User: The target is the ribosomal RNA methyltransferase FtsJ domain-containing protein from Bacteria, possibly one domain of it.
Target sequence: MILYADEAIDIIVGDVSFISLREILPHAAENLMNTNTILIAMVKPQFEAGRHQVNKGIIKNDKVRRQILSDFEDWAKKYFVILDKKDSEVAGSKGNLERFYKLKLAKR
Starting binder: HVDPFEVARRALANYRPLPGIDPDAPGAFRVRLELYRAGGRLLDRIVIERASADALSIVETRDGIHEMTDAELAELGLPL

Co-folded model of the target and the binder:
């Protein structure tokens, strides 16, 4: 698909399964976003977790979930400003509560 | 001039597999990027999946020109 030369990308919605957003978001920041673009990222904590933080796709407890999301936020701030975050009202397929992030390109 | 599919393809060429996931299995991962103008008009939708050890399955659709509604935009705090 080819974007028109005068059409800016204003909104990106990103959703991944069985891969970390860390694999795609830096490339989106570098190649798809300008300073006005808003990126909505659906973070599924089980896909951002380390090996010992999940068991068969299930996050062990809420403390572990909070750590996973805190680490994601610290990483994300290298590329983005976090404008807002909101937990989903319903749990995902394995009972893990997902979090939406509203992100804008960092100046640097 | 920038092709969002090629951006995603480059990113996923050297992706780091999650622990406990067989990187060679069909459906090993799925990435969806949806690109919109302000007001919710869809510019592009890119879905990439691992179809096999050597192949990515790529789906690009503009069927029915699905747009975000004003309610959806407002829910996410996005420009109308």
């Amino acid at each position: 698909m080819i974007l028109y030369a005068d059409e800016a990308i204003d909104i990106i919605v990103g959703d991944v399964s069985f891969i970390s957003l860390r694999e795609i978001l830096p490339h989106a920041a570098e190649n798809l976003m300008n300073t006005n673009t808003i990126l909505i990222a659906m973070v599924k904590p089980q896909f951002e977790a380390g090996r010992h933080q999940v068991n068969k796709g299930i996050i062990k407890n809420d403390k572990v979930r909070r750590q996973i999301l805190s680490d994601f936020e610290d990483w994300a701030k290298k590329y983005f400003v976090i404008l807002d975050k909101k937990d989903s009202e319903v749990a995902g397929s394995k009972g893990n509560l997902e979090r939406f992030y509203k992100l804008k390109l960092a100046k640097r | 001039h920038v092709d969002p599919f090629e951006v995603a393809r480059r990113a996923l060429a050297n992706y780091r597999p999650l622990p406990g996931i067989d990187p060679d299995a069909p459906g090993a991962f799925r990435v969806r990027l949806e690109l919109y103008r302000a007001g919710g008009r869809l510019l592009d939708r890119i879905v990439i999946e691992r179809a096999s050890a050597d192949a990515l399955s790529i789906v690009e659709t503009r069927d029915g020109i699905h747009e975000m509604t004003d309610a959806e935009l407002a829910e996410l705090g996005l420009p109308l």
No measured affinities stand behind what follows; structures and outcomes alike are computed predictions. First mutant: A to G at position 38 together with E to K at position 75. True or false: it binds the target less tightly than the current lead, the starting binder?

Expert: False; binding is predicted to be roughly equal, so the starting binder stays the current lead. A38 is in a loop, where its backbone hydrogen-bonds to the target's D10, and G38 keeps that bond. E75, on the second helix, forms a salt bridge with the target's K86; K75 has no steady contact. The binder's R37 and R41 also lose their salt bridges to the target's acids, though R37 gains a hydrogen bond to the backbone of E7. A likely reading is that no single one of these charge pairs is decisive.

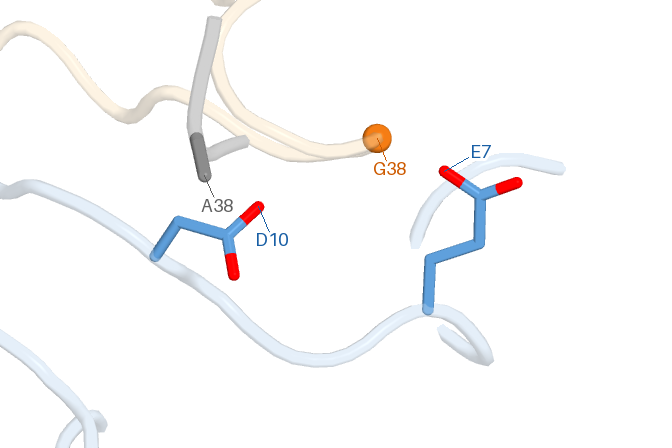
A to G at position 38, with the old side chain in gray, the new one in orange and the target's E7 and D10 in blue; the old binder is laid onto the new pose. The close-ups each come from a single predicted structure, whose polar contacts are dashed; only those that persist from model to model count as bonds in the text.

User: Next, V to M at position 31 with L to V at position 35. What is the expected binding outcome relative to the current lead?

Expert: Likely impaired, and by a large margin; the lead is unchanged. Both residues sit on the binder's first strand. V31 packs against the target's V16 and I19, and L35 against its I9 and I12. For the mutant, the prediction offers no placement worth trusting, so there are no new contacts to compare. Both changes swap one greasy side chain for another of a different size, which suggests a fit problem, but the pair can't be separated here.

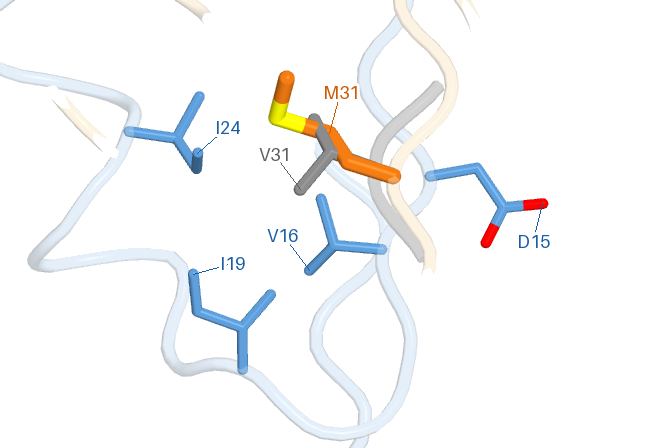
V to M at position 31, with the target's D15, V16, I19 and I24.

User: Does R to E at position 37, combined with L to D at position 76, strengthen the binding of the binder to the target?

Expert: No, binding is predicted to get weaker, so the lead stays. R37, in a loop, has salt bridges to the target's E7 and D10 and a hydrogen bond to the backbone of A8. E37 only grazes A8 and D10. L76, on the second helix, has little contact with K102 to begin with, and D76 has none that lasts. The binder's R41 loses its salt bridge with E7 as well. Placing a negative charge beside two acids probably hurts, though the change at 76 may share the blame.

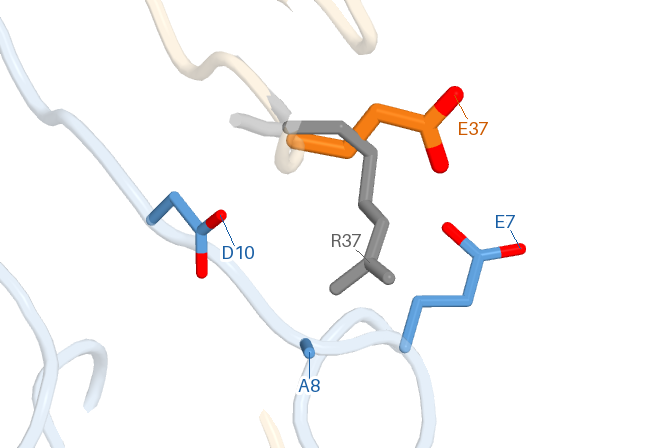
R to E at position 37, with the target's E7, A8 and D10.

User: Now A to R at position 11. Would that mutant be a stronger or a weaker candidate for binding the target?

Expert: Neither; it is predicted to be equivalent, and the lead remains. A11 lies on the first helix, packed against the target's H27. R11 finds no steady partner, and the binder settles into a somewhat different position. Its P4 leaves the target's L32 for I11, V7 lets go of H27 and N31, and F5 now packs on I40 and F100. The new greasy contacts plausibly make up for the lost ones.

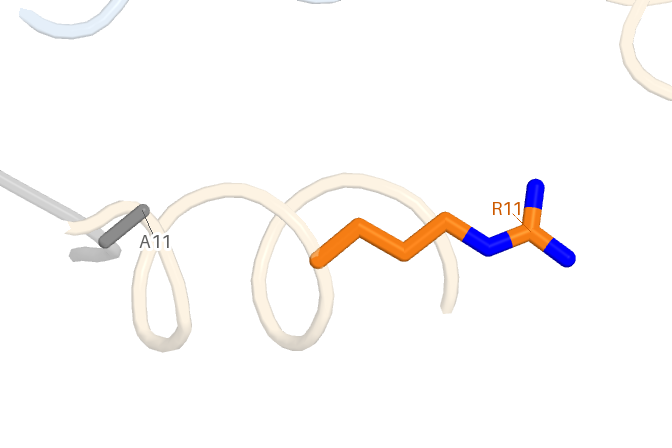
A to R at position 11, with the old binder laid onto the new pose and no target residue close enough to be drawn.

User: L to P at position 43. True or false: this mutant binds less tightly than the current lead?

Expert: False; the two are predicted to bind about equally, and the lead is kept. L43, on the second strand, packs on the target's E7 and I9, while P43 makes no steady contact. Here too the binder shifts: P4 moves from the target's L32 to I11, I38 and I40, and V7 leaves H27 and N31. That greasy trio may compensate for what position 43 gives up.

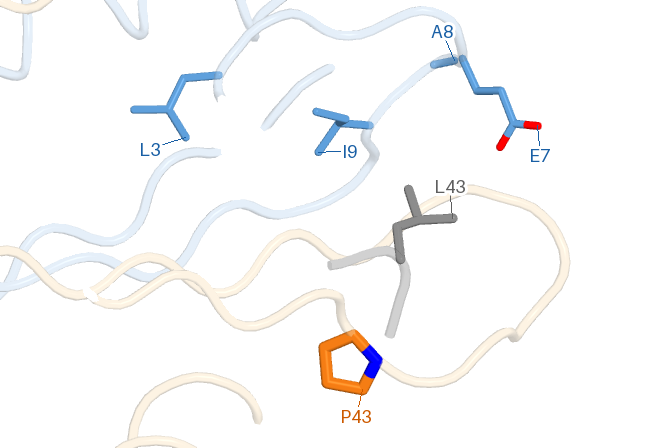
L to P at position 43, with the target's L3, E7, A8 and I9.

User: Same position, L to T at 43. What is the expected outcome relative to the current lead?

Expert: Likely comparable, so nothing is carried forward. T43 trades L43's packing on the target's E7 and I9 for packing on Y4. Nearby, the binder's R37 loses its salt bridges with E7 and D10, but packs on Y4 and I9 and hydrogen-bonds to the backbone of E7. The backbone bond from A38 to D10 goes too. With proline and threonine both predicted to be neutral, leucine's bulk at 43 seems dispensable.

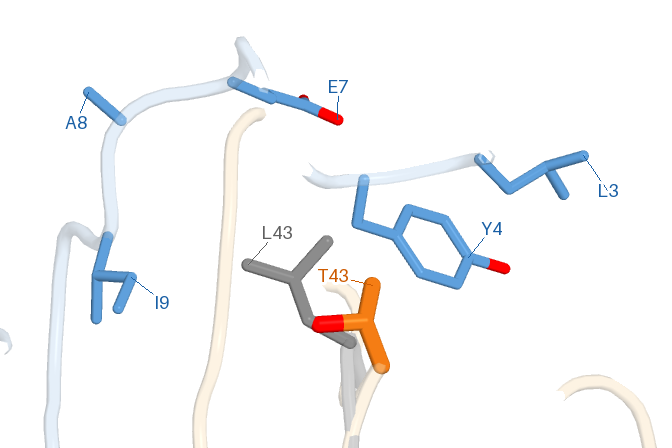
L to T at position 43, with the target's L3, Y4, E7, A8 and I9.

User: Does Y to K at position 15, along with L to F at position 43, strengthen the binding?

Expert: No, binding is predicted to become far weaker, and the lead stands. Y15, in a loop after the first helix, packs on the target's I19 and E23; L43 packs on E7 and I9. The mutant has no reliably predicted pose, so the contacts can't show what fails. Either the loss of the aromatic ring at 15 or the extra bulk at 43 could be responsible, or both.

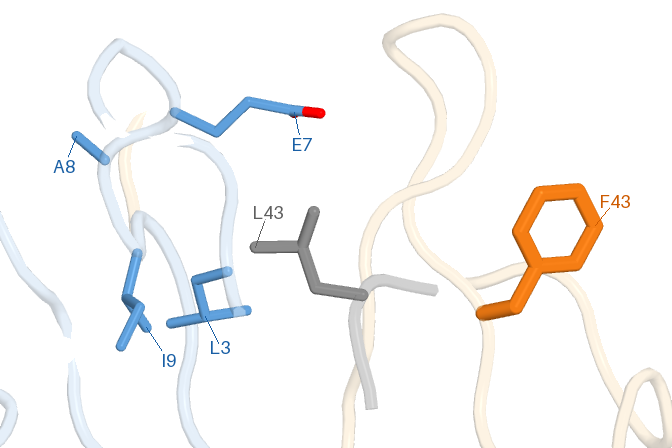
L to F at position 43, with the variant laid onto the earlier design's pose and the target's L3, E7, A8 and I9 drawn.

User: Y to R at position 15 with L to M at position 35: a stronger or a weaker candidate for binding?

Expert: Neither; the prediction puts it level with the lead, which stays. R15 still packs on the target's I19 but gives up E23. M35, on the first strand, keeps the contacts of L35 with I9 and I12, as one might expect from another long, greasy side chain. At the helix, the binder's P4 loses L32, while its D3 gains Y4 and R10 gains H27.

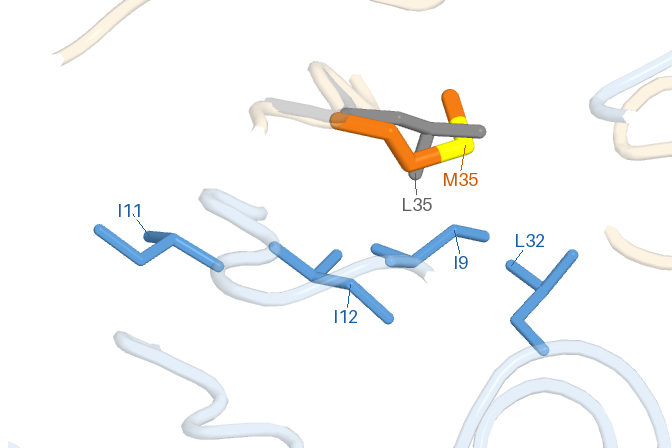
L to M at position 35, with the target's I9, I11, I12 and L32.

User: D to H at position 44 and L to F at position 76. True or false: this mutant binds less tightly than the current lead?

Expert: False; binding is predicted to be roughly equal, and the lead doesn't change. D44, on the second strand, has no steady target contact, whereas H44 packs on the target's Y4. L76 has only a weak brush with K102, whereas F76 packs on I40 and F100. Both changes add contact without a predicted gain, and the contacts don't explain why.

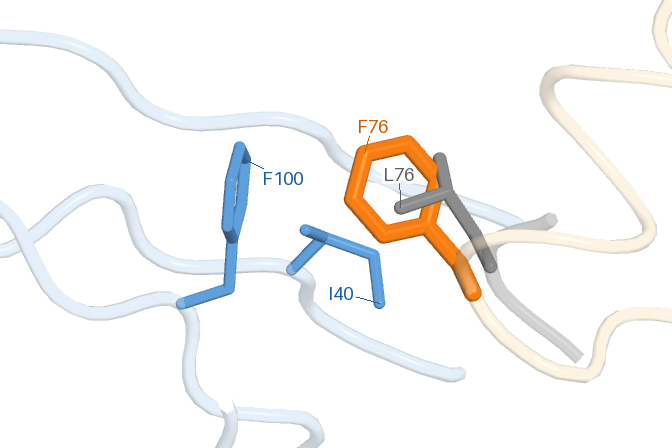
L to F at position 76, with the target's I40 and F100.

User: P to L at position 19. What is the expected binding outcome relative to the current lead?

Expert: Likely much impaired, so the lead is unchanged. P19 sits in the loop before the first strand and packs on the target's R51. With L19, the prediction no longer settles on a dependable pose. Leucine is greasy enough to pack, so the loss may come from giving up proline's rigidity in this loop, but that is an inference the contacts can't test.

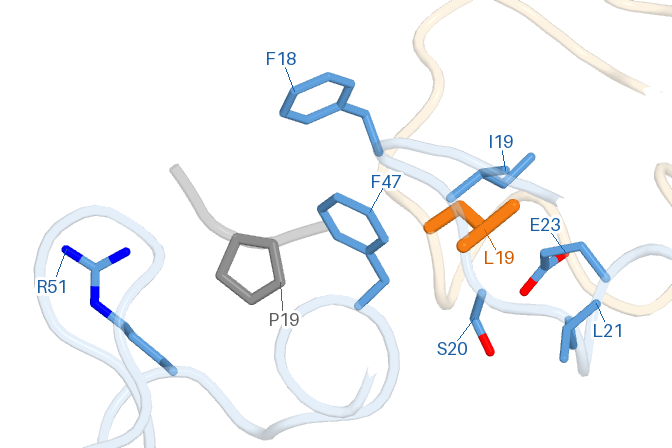
P to L at position 19, with the variant laid onto the earlier design's pose and the target's F18, I19, S20, L21, E23, F47 and R51 drawn.

User: L to I at position 76. Does this change strengthen the binding of the binder to the target?

Expert: Yes, it is predicted to strengthen binding, and this mutant becomes the current lead. L76, on the second helix, hardly meets the target; I76 packs on the target's M1. The binder also shifts, with P4 going from L32 to I11, I38 and I40, and V7 losing H27 and N31. A branched, greasy side chain seems to suit this spot, although the P4 contacts alone can't explain the gain: P43 brought the same ones with no predicted benefit.

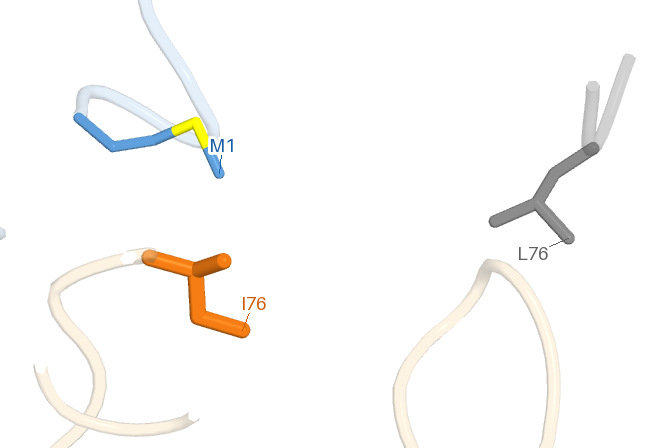
L to I at position 76, with the old binder laid onto the new pose and the target's M1 drawn.

User: From that lead, I to V at position 76 with G to A at position 77. Would this be a stronger or a weaker candidate?

Expert: Weaker, by the prediction, so I76 and G77 stay. V76 loses the packing on the target's M1. In the lead, G77's backbone hydrogen-bonds to the target's N31, and A77 makes no steady contact. P4 also returns from I11, I38 and I40 to L32. Valine is the smaller side chain and may reach less far, but the change at 77 could matter just as much.

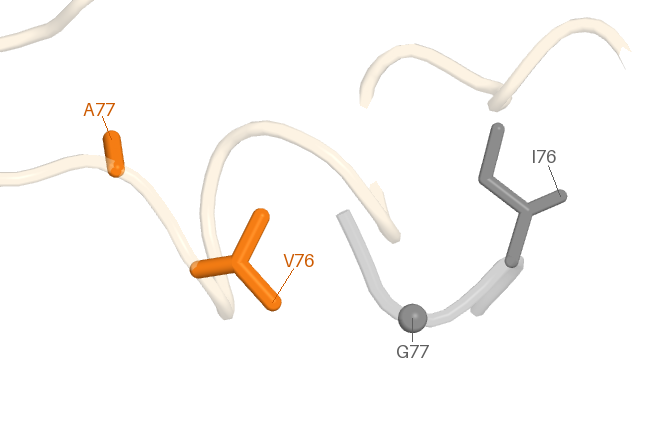
G to A at position 77 and I to V at position 76, with the old binder laid onto the new pose and no target residue close enough to be drawn.

User: F to L at position 5. True or false: this mutant binds less tightly than the current lead?

Expert: False; about equal binding is predicted, and the lead is kept. F5, on the first helix, packs on the target's I40, D84, K86, F100 and K102. L5 holds on to F100 alone. The binder's R9 also comes close to K86, a pairing of like charges, and L12 loses V13. Leucine is still greasy, which may be enough here, though the contacts alone would suggest a loss.

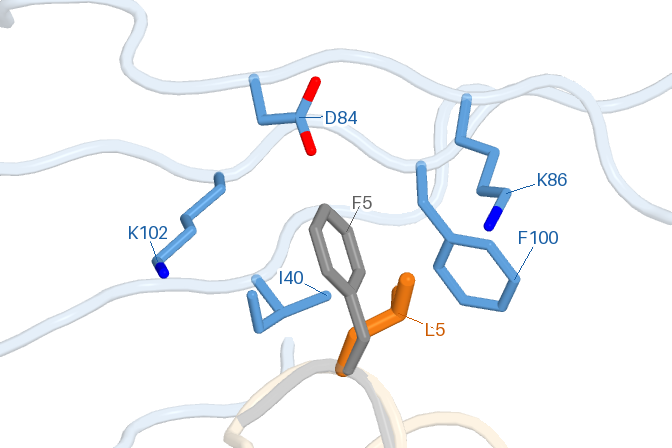
F to L at position 5, with the target's I40, D84, K86, F100 and K102.

User: D to S at position 44. What is the expected outcome relative to the current lead?

Expert: Likely impaired; the lead keeps D44. In this lead, D44 both packs on the target's Y4 and hydrogen-bonds to it. S44 keeps only the packing. The binder shifts as well, and P4 swaps I11, I38 and I40 for Y4 and L32. The lost hydrogen bond is a plausible cause, with the shift perhaps adding to it.

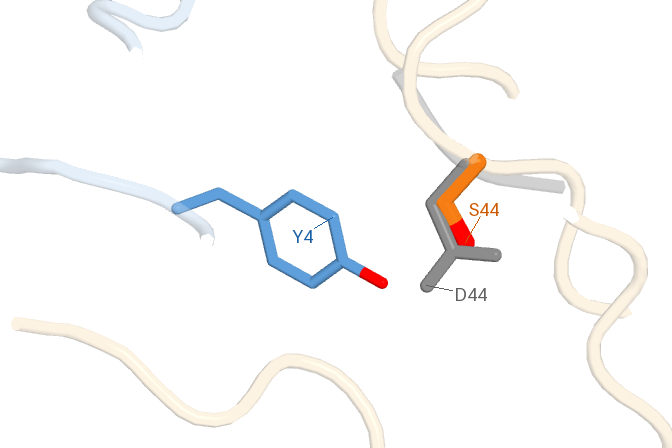
D to S at position 44, with the target's Y4.

User: Does Y to F at position 36, with E to T at position 60, strengthen the binding?

Expert: No, it is predicted to weaken, and the lead holds. On the first strand, F36 keeps everything Y36 has: backbone hydrogen bonds with the target's D10 and I11, and packing on I11 and V13. Neither E60 nor T60 has a steady contact. The visible difference is elsewhere, where P4 again leaves I11, I38 and I40. The contacts at the two changed positions don't explain the result.

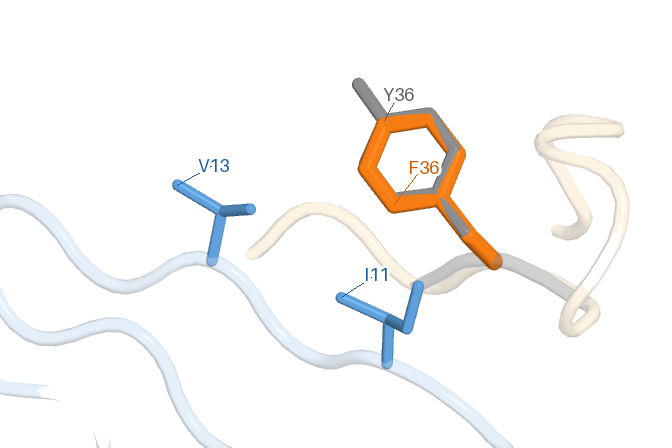
Y to F at position 36, with the target's I11 and V13.

User: L to A at position 12 with G to P at position 20: a stronger or a weaker candidate?

Expert: Stronger, the prediction says, and both changes carry forward into a new current lead. L12, on the first helix, packs on the target's V13, D15, M42 and F100; A12 hardly meets M42. Position 20, in a loop, has no steady contact before or after. Meanwhile the binder's R37 and R41 gain salt bridges with E7, while R62 loses its own. Those opposite charges may help, but the two changes can't be credited separately.

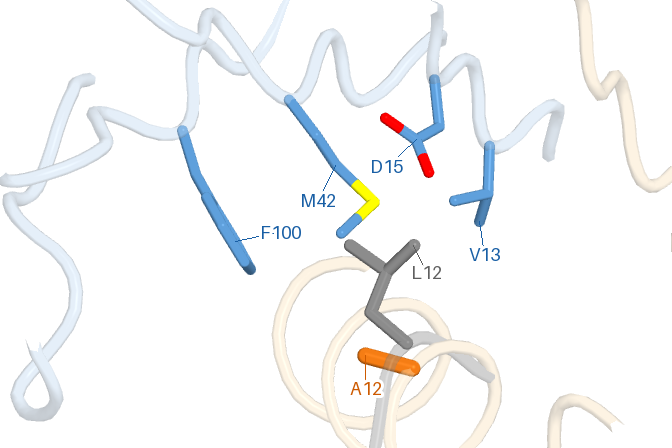
L to A at position 12, with the target's V13, D15, M42 and F100.

User: L to Q at position 78. True or false: this mutant binds less tightly than the current lead?

Expert: True, it is predicted to bind less tightly, so L78 stays. In this lead, L78, near the end of the chain, makes only slight contact with the target's I19 and E23. Q78 packs on N31. Elsewhere, R37 and R41 lose their salt bridges with E7, and I76 loses H27. A polar side chain may suit this position less well than a greasy one.

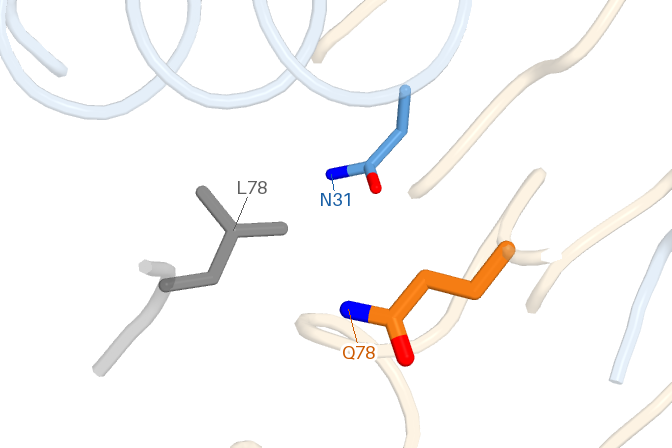
L to Q at position 78, with the old binder laid onto the new pose and the target's N31 drawn.

User: R to Y at position 41. What is the expected binding outcome relative to the current lead?

Expert: Likely impaired; the lead is unchanged. R41, in a loop, has a salt bridge with the target's E7, and Y41 has no steady contact. R37 loses its salt bridges with E7 and D10 too, while R62 picks up one with E7. Tyrosine carries no positive charge to offer the acid, which probably contributes.

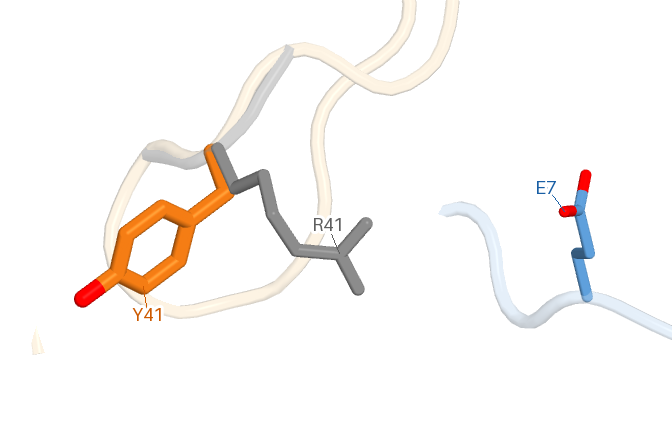
R to Y at position 41, with the target's E7.

User: E to A at position 75. Does it strengthen the binding?

Expert: No, binding is predicted to stay about the same, and the lead remains. In this lead, E75 no longer pairs with K86 and only skims the target's H27, as does A75. With so little contact at stake, a neutral result is unsurprising.

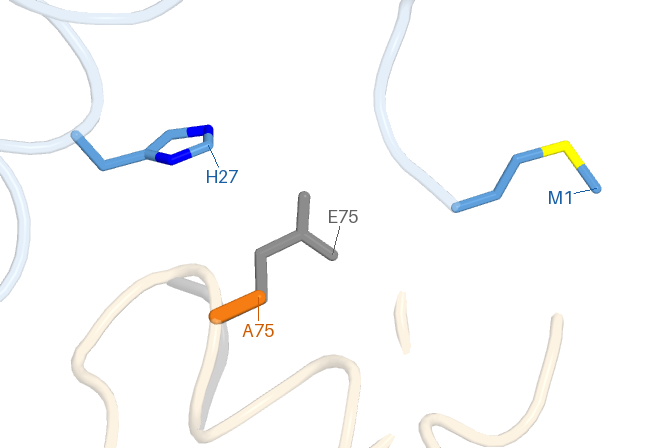
E to A at position 75, with the target's M1 and H27.

User: Which design is the overall best, then?

Expert: The starting binder with L to I at position 76, L to A at position 12 and G to P at position 20. It is predicted to bind far better than the start.
Final binder: HVDPFEVARRAAANYRPLPPIDPDAPGAFRVRLELYRAGGRLLDRIVIERASADALSIVETRDGIHEMTDAELAEIGLPL

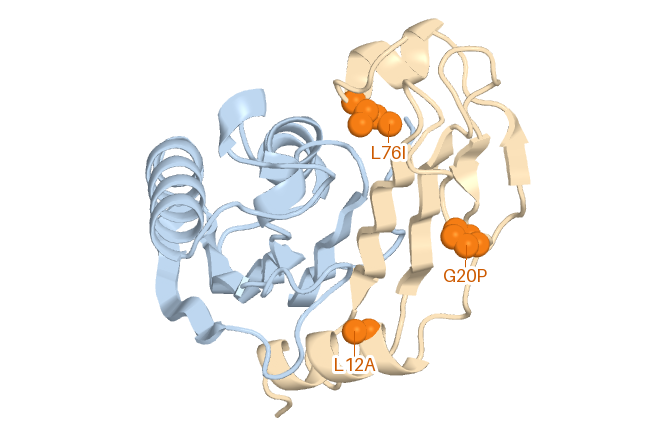
The whole final complex, with the target in pale blue, the binder in pale orange and the side chains that differ from the start as orange spheres.

User: So what does this target want from a binder?

Expert: The predictions favor a strand laid along the target's D10 to S17 stretch. Binder residues R30, R32, E34 and Y36 hold it there through backbone hydrogen bonds, while V31 and L35 supply greasy packing. Methionine is tolerated at 35 alongside R15, but M31 with V35 fails badly. Keep Y36 too, though F36 was only tried together with T60.

Beside that strand, the target's E7 and D10 call for positive charge, which R37 and R41 provide. Avoid an acid at 37 or an uncharged residue at 41. Still, some mutants lose these salt bridges at no predicted cost, so they look helpful rather than essential.

On the first helix, P4 and F5 cover a greasy patch around I11, I38, I40 and F100. Position 5 accepts leucine, and position 12 accepts alanine, at least alongside P20. On the second helix, I76 is the best choice seen, packing on L3, I24 and H27 in the final design. Near it, keep L78 greasy. P19 and D44 also look worth keeping, although H44 is tolerated with F76 in the starting binder.

Positions 11, 43 and 75 are more forgiving, but F43 comes with a warning: paired with K15, it belongs to a mutant predicted to fail badly.